The nanobody described here covers a surface of the Campylobacter ribonuclease P protein component where a helix lies beside the strands of a sheet. Aromatic and aliphatic side chains form a hydrophobic patch there, bordered by polar groups and positively charged lysines.

The target sequence is: MKINKFDSISDAKEFSRVYQNAKKWHCDLAIVYFLESDTSRFAAVASKKIGKAVVRNRVKRVFRAAFSTLSSELKNGIYIFIAKSGADKVPFDKICKNFKWALKRMDSIKQ

The starting nanobody sequence is: EVQLLESGGGLVQPGGSLRLSCAASGFTFSDYFTSWVRQAPGKGPEWVSGIFEIIGMTYYADSVKGRFTISRDNSKNTLYLQMNSLRAEDTAVYYCAKRMFNGPASGIDYRGQGTLVTVSS

Predicted complex (target, then binder):
């Protein structure tokens, strides 16, 4: 599903390339990857430790929604957000605040 | 201090198999994308395979897909590479690697001294 200018990531090679090369930031609720690129893509991924598929899918939807609130402020590139254990229990506004802070730390925000 | 120790290399005929091991200390593999990287004589390093345990995913370079299997043992903090159907072009020093730093190509990877795999008739 497309978020603003950001297409989805469906190719295992692209996931692997990002994990090999991207800037990363570990925060309490997520591991965030950013690879600067002319193409813009986004993926939400869930840790196995979060729980069953229904819970993991819900948290991925919440992460996509949080990313969407910030997407117009972001540099072009490939973003992967991996939900960590407990992220399914965090309020939406706190998720957005943590995402913005992580993205600022990674120099992902347009000037 | 992070330390990585590769083992299990050796001389093998084409079509043969080897299993490489990487024992880690100073960190746990659980939150890190960890990889096998190889370097053939006179060549630059080539990423071979990676595992991201927290999400349960494994990844392979096209050159090794279907022949190599990456895995880990949580209880021993050890990364493995099962290499089957070996070919002469698989000859290289194999390293396990963890990225120390977030950044494109600017960080220093942690890796061990490597283990030599030679595939020759």
């Amino acid at each position: 599903m497309k978020i603003n200018k950001f297409d989805s990531i469906s190719d295992a090679k692209e996931f692997s390339r990002v994990y090999q090369n991207a800037k990363k930031w570990h925060c309490d609720l997520a591991i965030v990857y950013f690879l600067e690129s002319d193409t813009s893509r986004f993926a939400a991924v869930a840790s196995k430790k979060i729980g069953k598929a229904v819970v993991r899918n819900r948290v991925k939807r919440v992460f996509r929604a949080a990313f969407s609130t910030l997407s117009s402020e972001l540099k072009n590139g490939i973003y992967i957000f991996i939900a960590k254990s407990g992220a399914d229990k965090v309020p939406f506004d706190k998720i957005c605040k943590n995402f913005k802070w992580a993205l600022k730390r990674m120099d992902s925000i347009k000037q | 201090e992070v330390q990585l120790l590769e083992s299990g290399g050796g001389l093998v005929q084409p079509g043969g198999s080897l299993r490489l091991s990487c024992a880690a200390s100073g960190f746990t593999f659980s939150d890190y994308f960890t990889s096998w990287v190889r370097q053939a004589p006179g060549k630059g390093p080539e990423w071979v395979s990676g595992i991201f345990e927290i999400i349960g995913m494994t990844y392979y370079a096209d050159s090794v897909k279907g022949r190599f299997t990456i895995s880990r043992d949580n209880s021993k903090n050890t990364l493995y590479l099962q290499m089957n159907s070996l070919r002469a072009e698989d000859t290289a020093v194999y390293y396990c690697a963890k990225r120390m730093f977030n950044g494109p190509a600017s960080g220093i990877d942690y890796r061990g001294q490597g283990t030599l795999v030679t595939v020759s008739s």

In the starting design, binder Phe33 in CDR1 and Phe52, Ile55 and Tyr59 in CDR2 gather around Tyr19 of the target helix. Binder Trp47 and Arg99 meet the neighboring target Gln20, and binder Asp62 forms a salt bridge with target Lys13. Each mutant is made from the running best, initially this design, and compared with it. All structures and outcomes come from computation, and none has been measured experimentally.

The substitution N102S shortens a CDR3 asparagine that only grazes target Lys24 and Trp25. It is predicted to impair binding. The mutant cannot be placed reliably on the target, and the faint original contacts do not explain the loss.

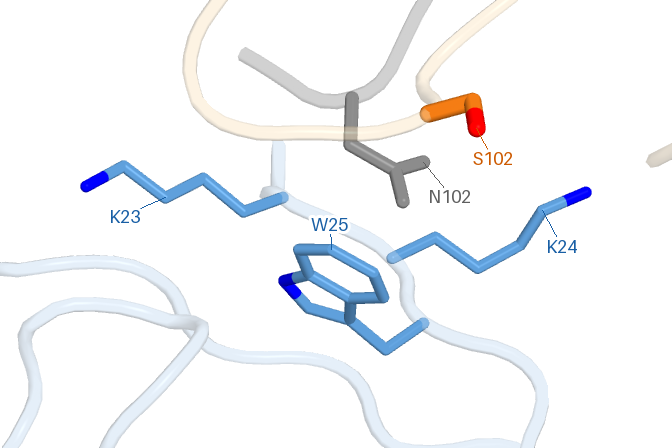
N102S is shown near target Lys23, Lys24 and Trp25, with the old side chain in gray, the new one in orange and target residues in blue. Each close-up shows one of several predicted models, with close polar atoms joined by dashes; the text follows the consensus of the predictions, so the two can differ.

Y59V/P104T replaces binder Tyr59, which lies along target Ala12, Phe15, Ser16 and Tyr19, and CDR3 Pro104, which brushes target Lys23. The pair is computed to be unfavorable, with no dependable model of the complex. Valine may be too short to span the helical turns that tyrosine covers, although losing the rigid proline could also matter.

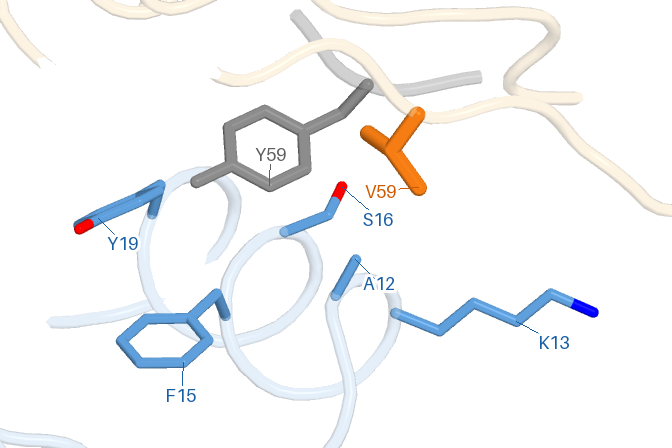
Y59V is shown beside target Ala12, Phe15, Ser16 and Tyr19.

D31T/Y59L puts leucine at the same helix-facing position and changes CDR1 Asp31, which is in marginal contact with target His26 and Ile31. Predicted binding is impaired, and the new contacts are uncertain. Leucine is hydrophobic but lacks a flat ring, a plausible cost that cannot be separated from the effect of D31T.

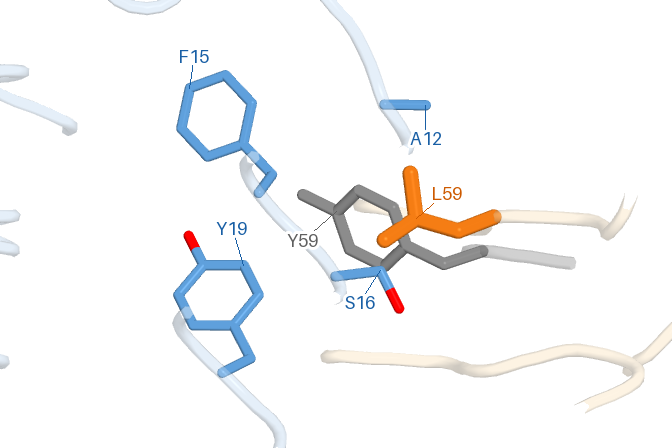
Y59L appears with target Ala12, Phe15, Ser16 and Tyr19.

F33Y adds a hydroxyl to the CDR1 ring that rests against target Tyr19 and Gln20. This substitution is computed to be unfavorable. No reliable structure emerges, but a reasonable inference is that the site lacks either room for the hydroxyl or a partner to replace the water it sheds on burial.

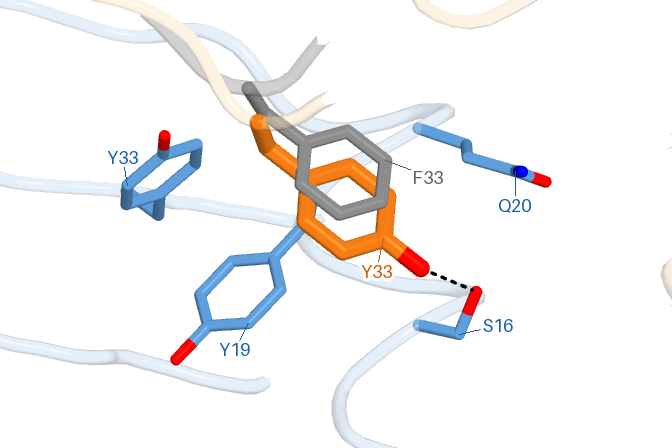
Binder F33Y is shown among target Ser16, Tyr19, Gln20 and Tyr33.

In F33L/I55V, the same phenylalanine becomes leucine, while binder Ile55, which contacts target Tyr19, Val45 and Ile82, loses a methyl group. The mutant is predicted to impair binding, and its placement is unresolved. Both substitutions remove nonpolar surface near target Tyr19, so either could loosen the packing.

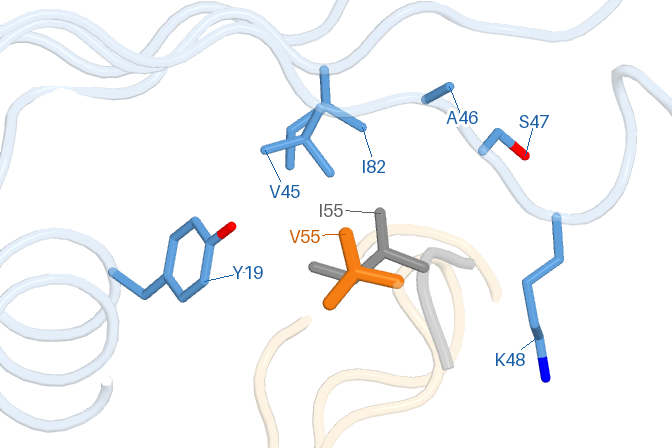
I55V is shown with target Tyr19, Val45 and Ile82.

Y59I/R99W alters the binder tyrosine on the target helix together with CDR3 Arg99, which hydrogen-bonds to the backbone of target Gln20 and Ala22 and lies against Gln20 and Asn21. The computed effect is unfavorable, with no well-defined complex. Tryptophan probably cannot reproduce the way arginine reaches backbone carbonyls, though the missing ring at position 59 is an equally possible cause.

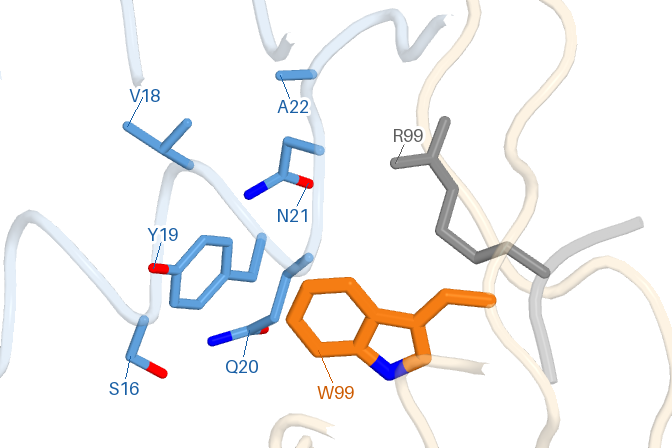
R99W, superimposed on the earlier design's pose, is shown near target Tyr19, Gln20, Asn21 and Ala22.

N102R introduces a long, positively charged side chain where the binder asparagine skims target Lys24 and Trp25. It is predicted to impair binding and yields no trustworthy contacts. Repulsion from nearby target lysines may contribute, but charge cannot account for the similar result with neutral serine.

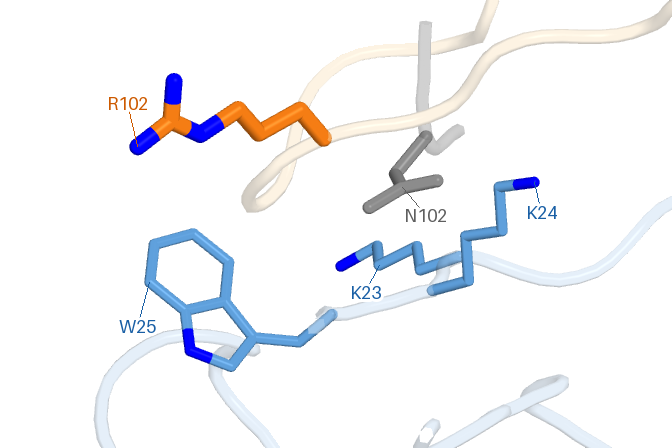
N102R appears beside target Lys23, Lys24 and Trp25.

N102H exchanges the same lightly engaged amide for an imidazole ring. The exchange is computed to be unfavorable, and the bound arrangement is uncertain. Histidine can both donate and accept hydrogen bonds, so that ability alone seems insufficient here.

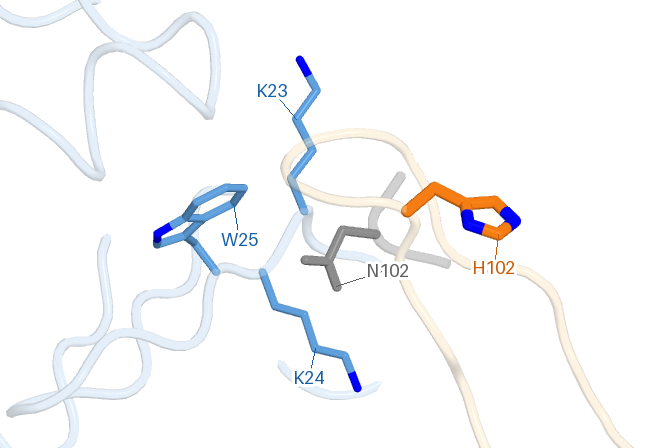
N102H is overlaid on the earlier design's pose, next to target Lys23, Lys24 and Trp25.

With N102W, a bulky indole takes the place of that asparagine near target Trp25. The prediction is again impaired binding, without a reliable structure. Since small, charged and aromatic replacements all fall short, the particular geometry or backbone preference of asparagine may suit this loop.

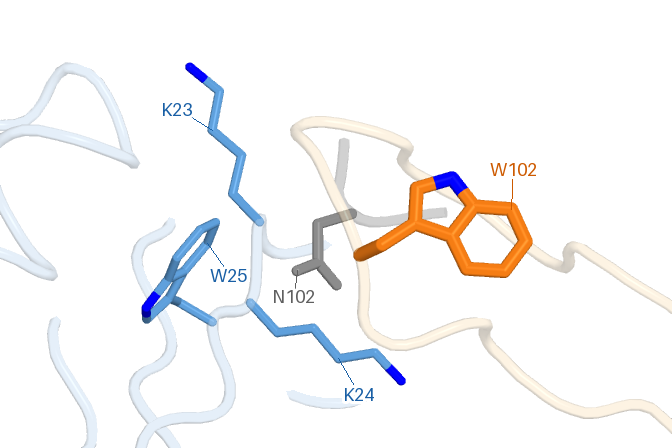
N102W is placed on the earlier design's pose, with target Lys23, Lys24 and Trp25.

Y59T changes only the binder tyrosine that spans the target helix from Ala12 to Tyr19. It is computed to be unfavorable, so the starting design remains the running best. Although the threonine's contacts are unknown, this single substitution supports the inference that position 59 needs the reach and broad face of a ring.

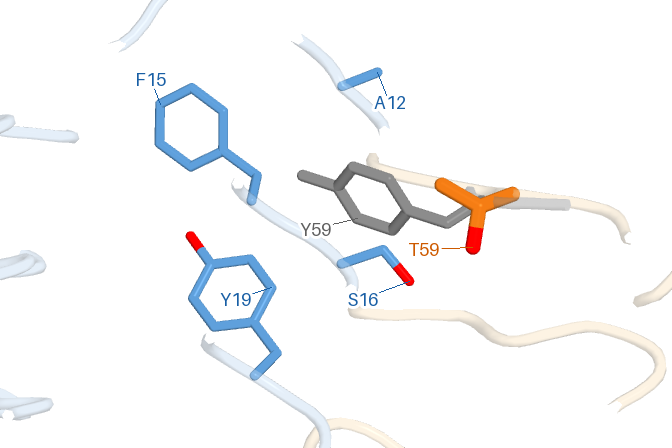
Y59T is shown against target Ala12, Phe15, Ser16 and Tyr19.

D31Y replaces the CDR1 aspartate at the fringe of target His26 and Ile31. It is predicted to improve binding, and the mutant becomes the running best. The new tyrosine lies against target Lys84, while binder Gly103 gains a main-chain hydrogen bond with the backbone of target Lys24. A ring can cover the methylene groups of a lysine, which probably offers more than the weakly engaged aspartate does.

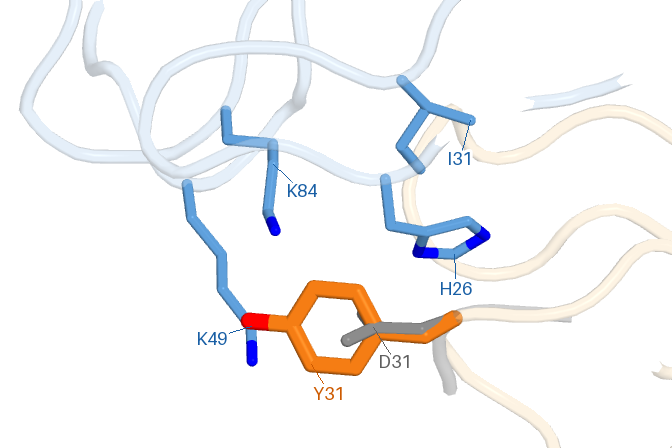
D31Y is shown with target His26, Ile31, Lys49 and Lys84.

F33E/R99K replaces the binder ring on target Tyr19 and Gln20, along with binder Arg99, which now contacts target Lys24 as well as the backbone of Gln20 and Ala22. The combination is computed to be strongly unfavorable and gives no credible complex. Burying a carboxylate against an aromatic ring is likely to be costly, and lysine lacks the planar array of donors in arginine; both may contribute.

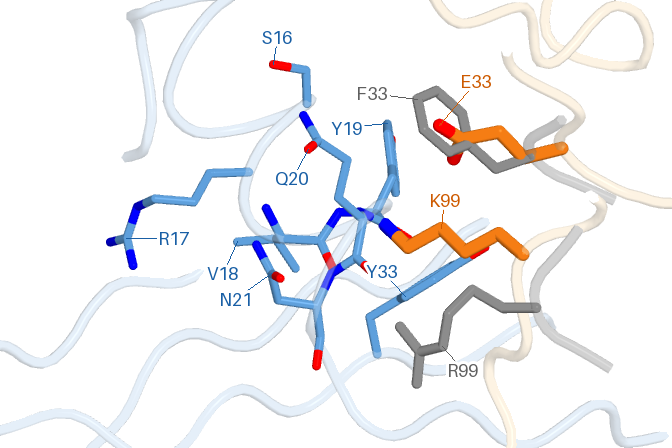
F33E and R99K are overlaid on the earlier design's pose, near target Tyr19, Gln20, Asn21 and Tyr33.

I55P/R99T changes that arginine and binder Ile55, here in contact with target Tyr19 and Val45. Predicted binding is greatly impaired, and no new contacts can be assigned. Threonine is probably too short to reach the target backbone, while proline may distort CDR2, but the two effects are not separated.

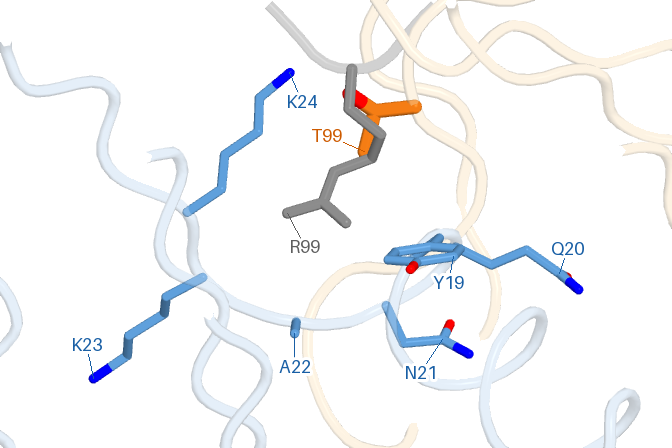
R99T is superimposed on the earlier design's pose, alongside target Tyr19 through Lys24.

F33Y is now made in the Tyr31 background, where binder Phe33 still meets target Tyr19 and Gln20. It is computed to be strongly unfavorable, leaving the complex poorly defined. A penalty in both backgrounds strengthens the inference that this site accommodates a polar ring tip badly.

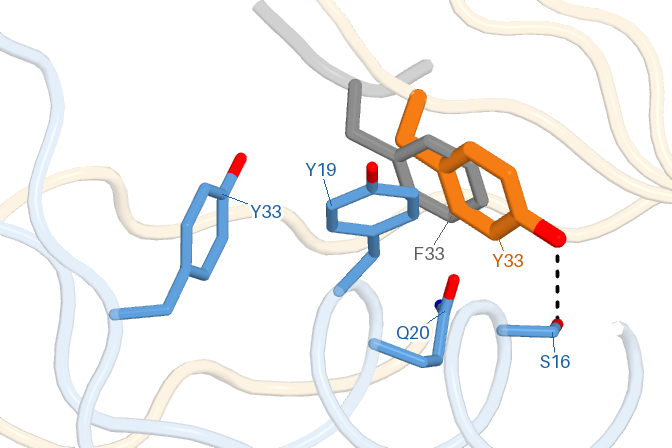
Binder F33Y appears with target Ser16, Tyr19, Gln20 and Tyr33.

Y31Q/F52I removes the binder rings that contact, respectively, target Lys84 and the patch of target Tyr19, Ile31, Tyr33 and Ile82. The mutant is predicted to impair binding severely and cannot be positioned with confidence. Isoleucine may fill the hydrophobic patch less completely than phenylalanine, and glutamine may forfeit the benefit of binder Tyr31.

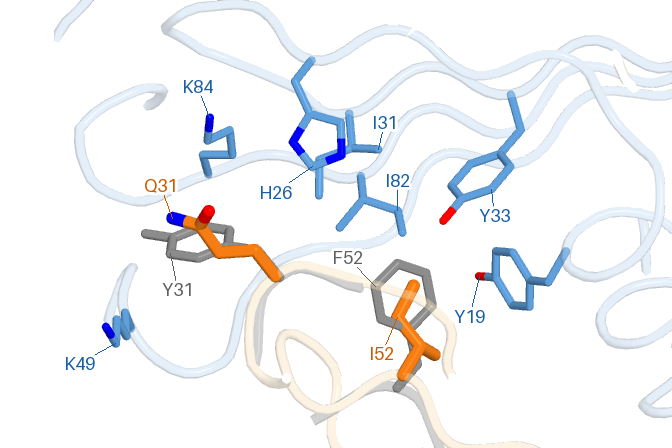
Y31Q and F52I are shown among target Tyr19, His26, Ile31, Tyr33, Ile82 and Lys84.

S30Y enlarges a CDR1 serine that has no persistent contact with the target. The substitution is computed to be favorable and is carried forward. Binder Tyr30 reaches target Lys49; in addition, binder Tyr31 settles against target His26, and binder Ile54 against target Ile82. The ring appears to extend the interface over another lysine and may help seat the neighboring residues.

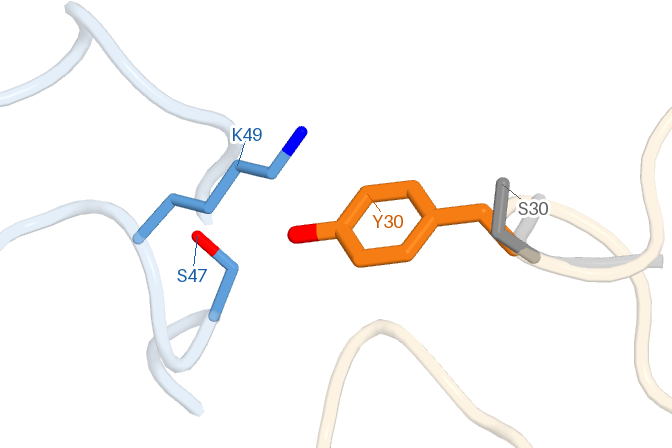
S30Y is shown next to target Ser47 and Lys49.

Y32N/I55V reduces CDR1 Tyr32, which lightly touches target Lys24 and His26, and binder Ile55, which sits on target Tyr19, Val45 and Ile82. Together they are predicted to improve binding, and both enter the running best. Binder Asn32 only brushes target Lys24, binder Val55 retains target Val45 and Ile82, and binder Tyr30 gains a hydrogen bond to target Ser47. The smaller side chains may let the loops adjust, but neither can be credited alone. The tolerance of valine here suggests that leucine is the greater liability in F33L/I55V, although the backgrounds differ.

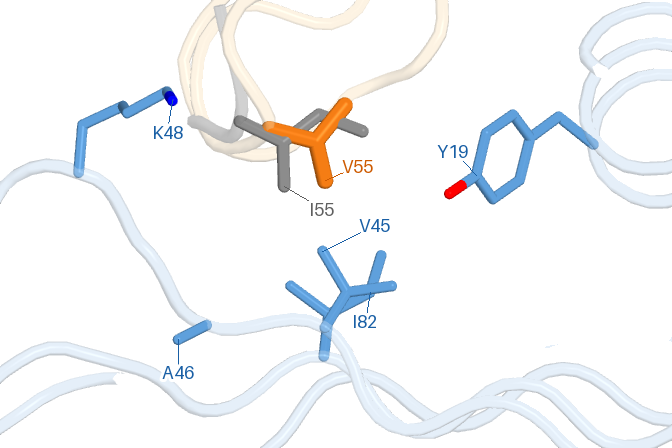
I55V appears with target Tyr19, Val45 and Ile82.

M100Q/F101D changes adjacent CDR3 residues: Met100 grazes target Lys24, and Phe101 rests on target Lys24 and His26. This mutant is computed to be favorable and becomes the running best. Binder Asp101 keeps both contacts and adds a salt bridge to target Lys24, while binder Gln100 remains peripheral. The same lysine gains hydrogen bonds with binder Asn32 and the backbone of binder Tyr31. Binder Arg99 loses its backbone bond to that lysine but comes to lie against target Asn21. Charge complementarity is a likely reason for the gain, though a contribution from M100Q cannot be excluded.

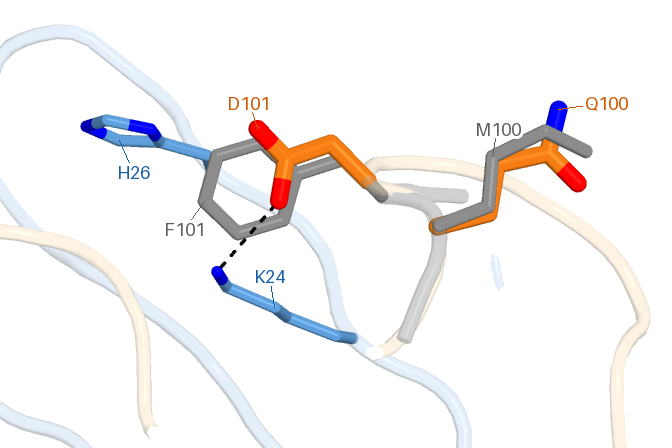
M100Q and F101D are shown beside target Lys24 and His26.

Y30S/F33D removes the binder tyrosine that engages target Ser47 and Lys49 and the binder phenylalanine on target Tyr19 and Gln20. A large impairment of binding is predicted, with no dependable structure, and neither substitution is kept. The mutant reverses a favorable change and puts a charge at an apparently nonpolar site, so both probably carry a cost.

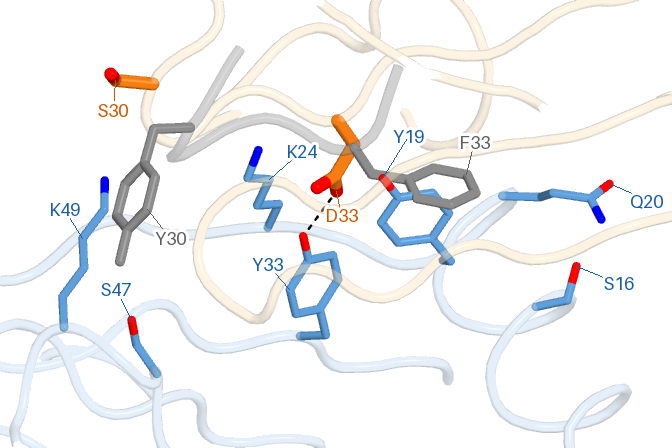
Y30S and F33D are shown with target Tyr19, Gln20, Ser47 and Lys49.

The best design overall is S30Y/D31Y/Y32N/I55V/M100Q/F101D, which has a confidently modelled interface and is predicted to bind far better than the starting nanobody.

Its sequence is: EVQLLESGGGLVQPGGSLRLSCAASGFTFYYNFTSWVRQAPGKGPEWVSGIFEIVGMTYYADSVKGRFTISRDNSKNTLYLQMNSLRAEDTAVYYCAKRQDNGPASGIDYRGQGTLVTVSS

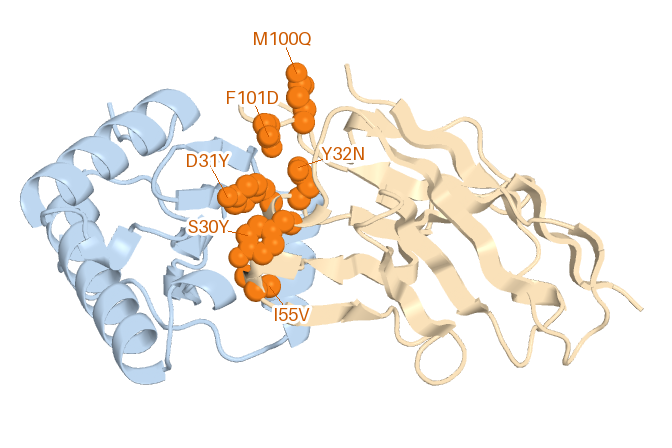
The whole final complex is shown with the target in pale blue, the binder in pale orange and the side chains that differ from the start as orange spheres.

The predictions favor a binder that surrounds target Tyr19 with aromatic rings: phenylalanine at binder position 33, tyrosine at 59 and, on less direct evidence, phenylalanine at 52. Beside them, aliphatic side chains at binder positions 54 and 55 cover target Ile31, Val45 and Ile82. At the lysine-rich border, binder Tyr30 and Tyr31 lie against target Lys49 and Lys84, while binder Asn32 and Asp101 give target Lys24 polar and acidic partners. The target backbone also offers hydrogen bonds: in the final model, binder Arg99 engages it at Asn21 and Ala22, and binder Asn102 at Lys24 and His26.

The same predictions argue against a hydroxyl or a negative charge at binder position 33, a smaller nonaromatic residue at 59, and replacement of Asn102. They also favor retaining binder Phe52 and Arg99, with the reservation that each is changed only in combination with another substitution.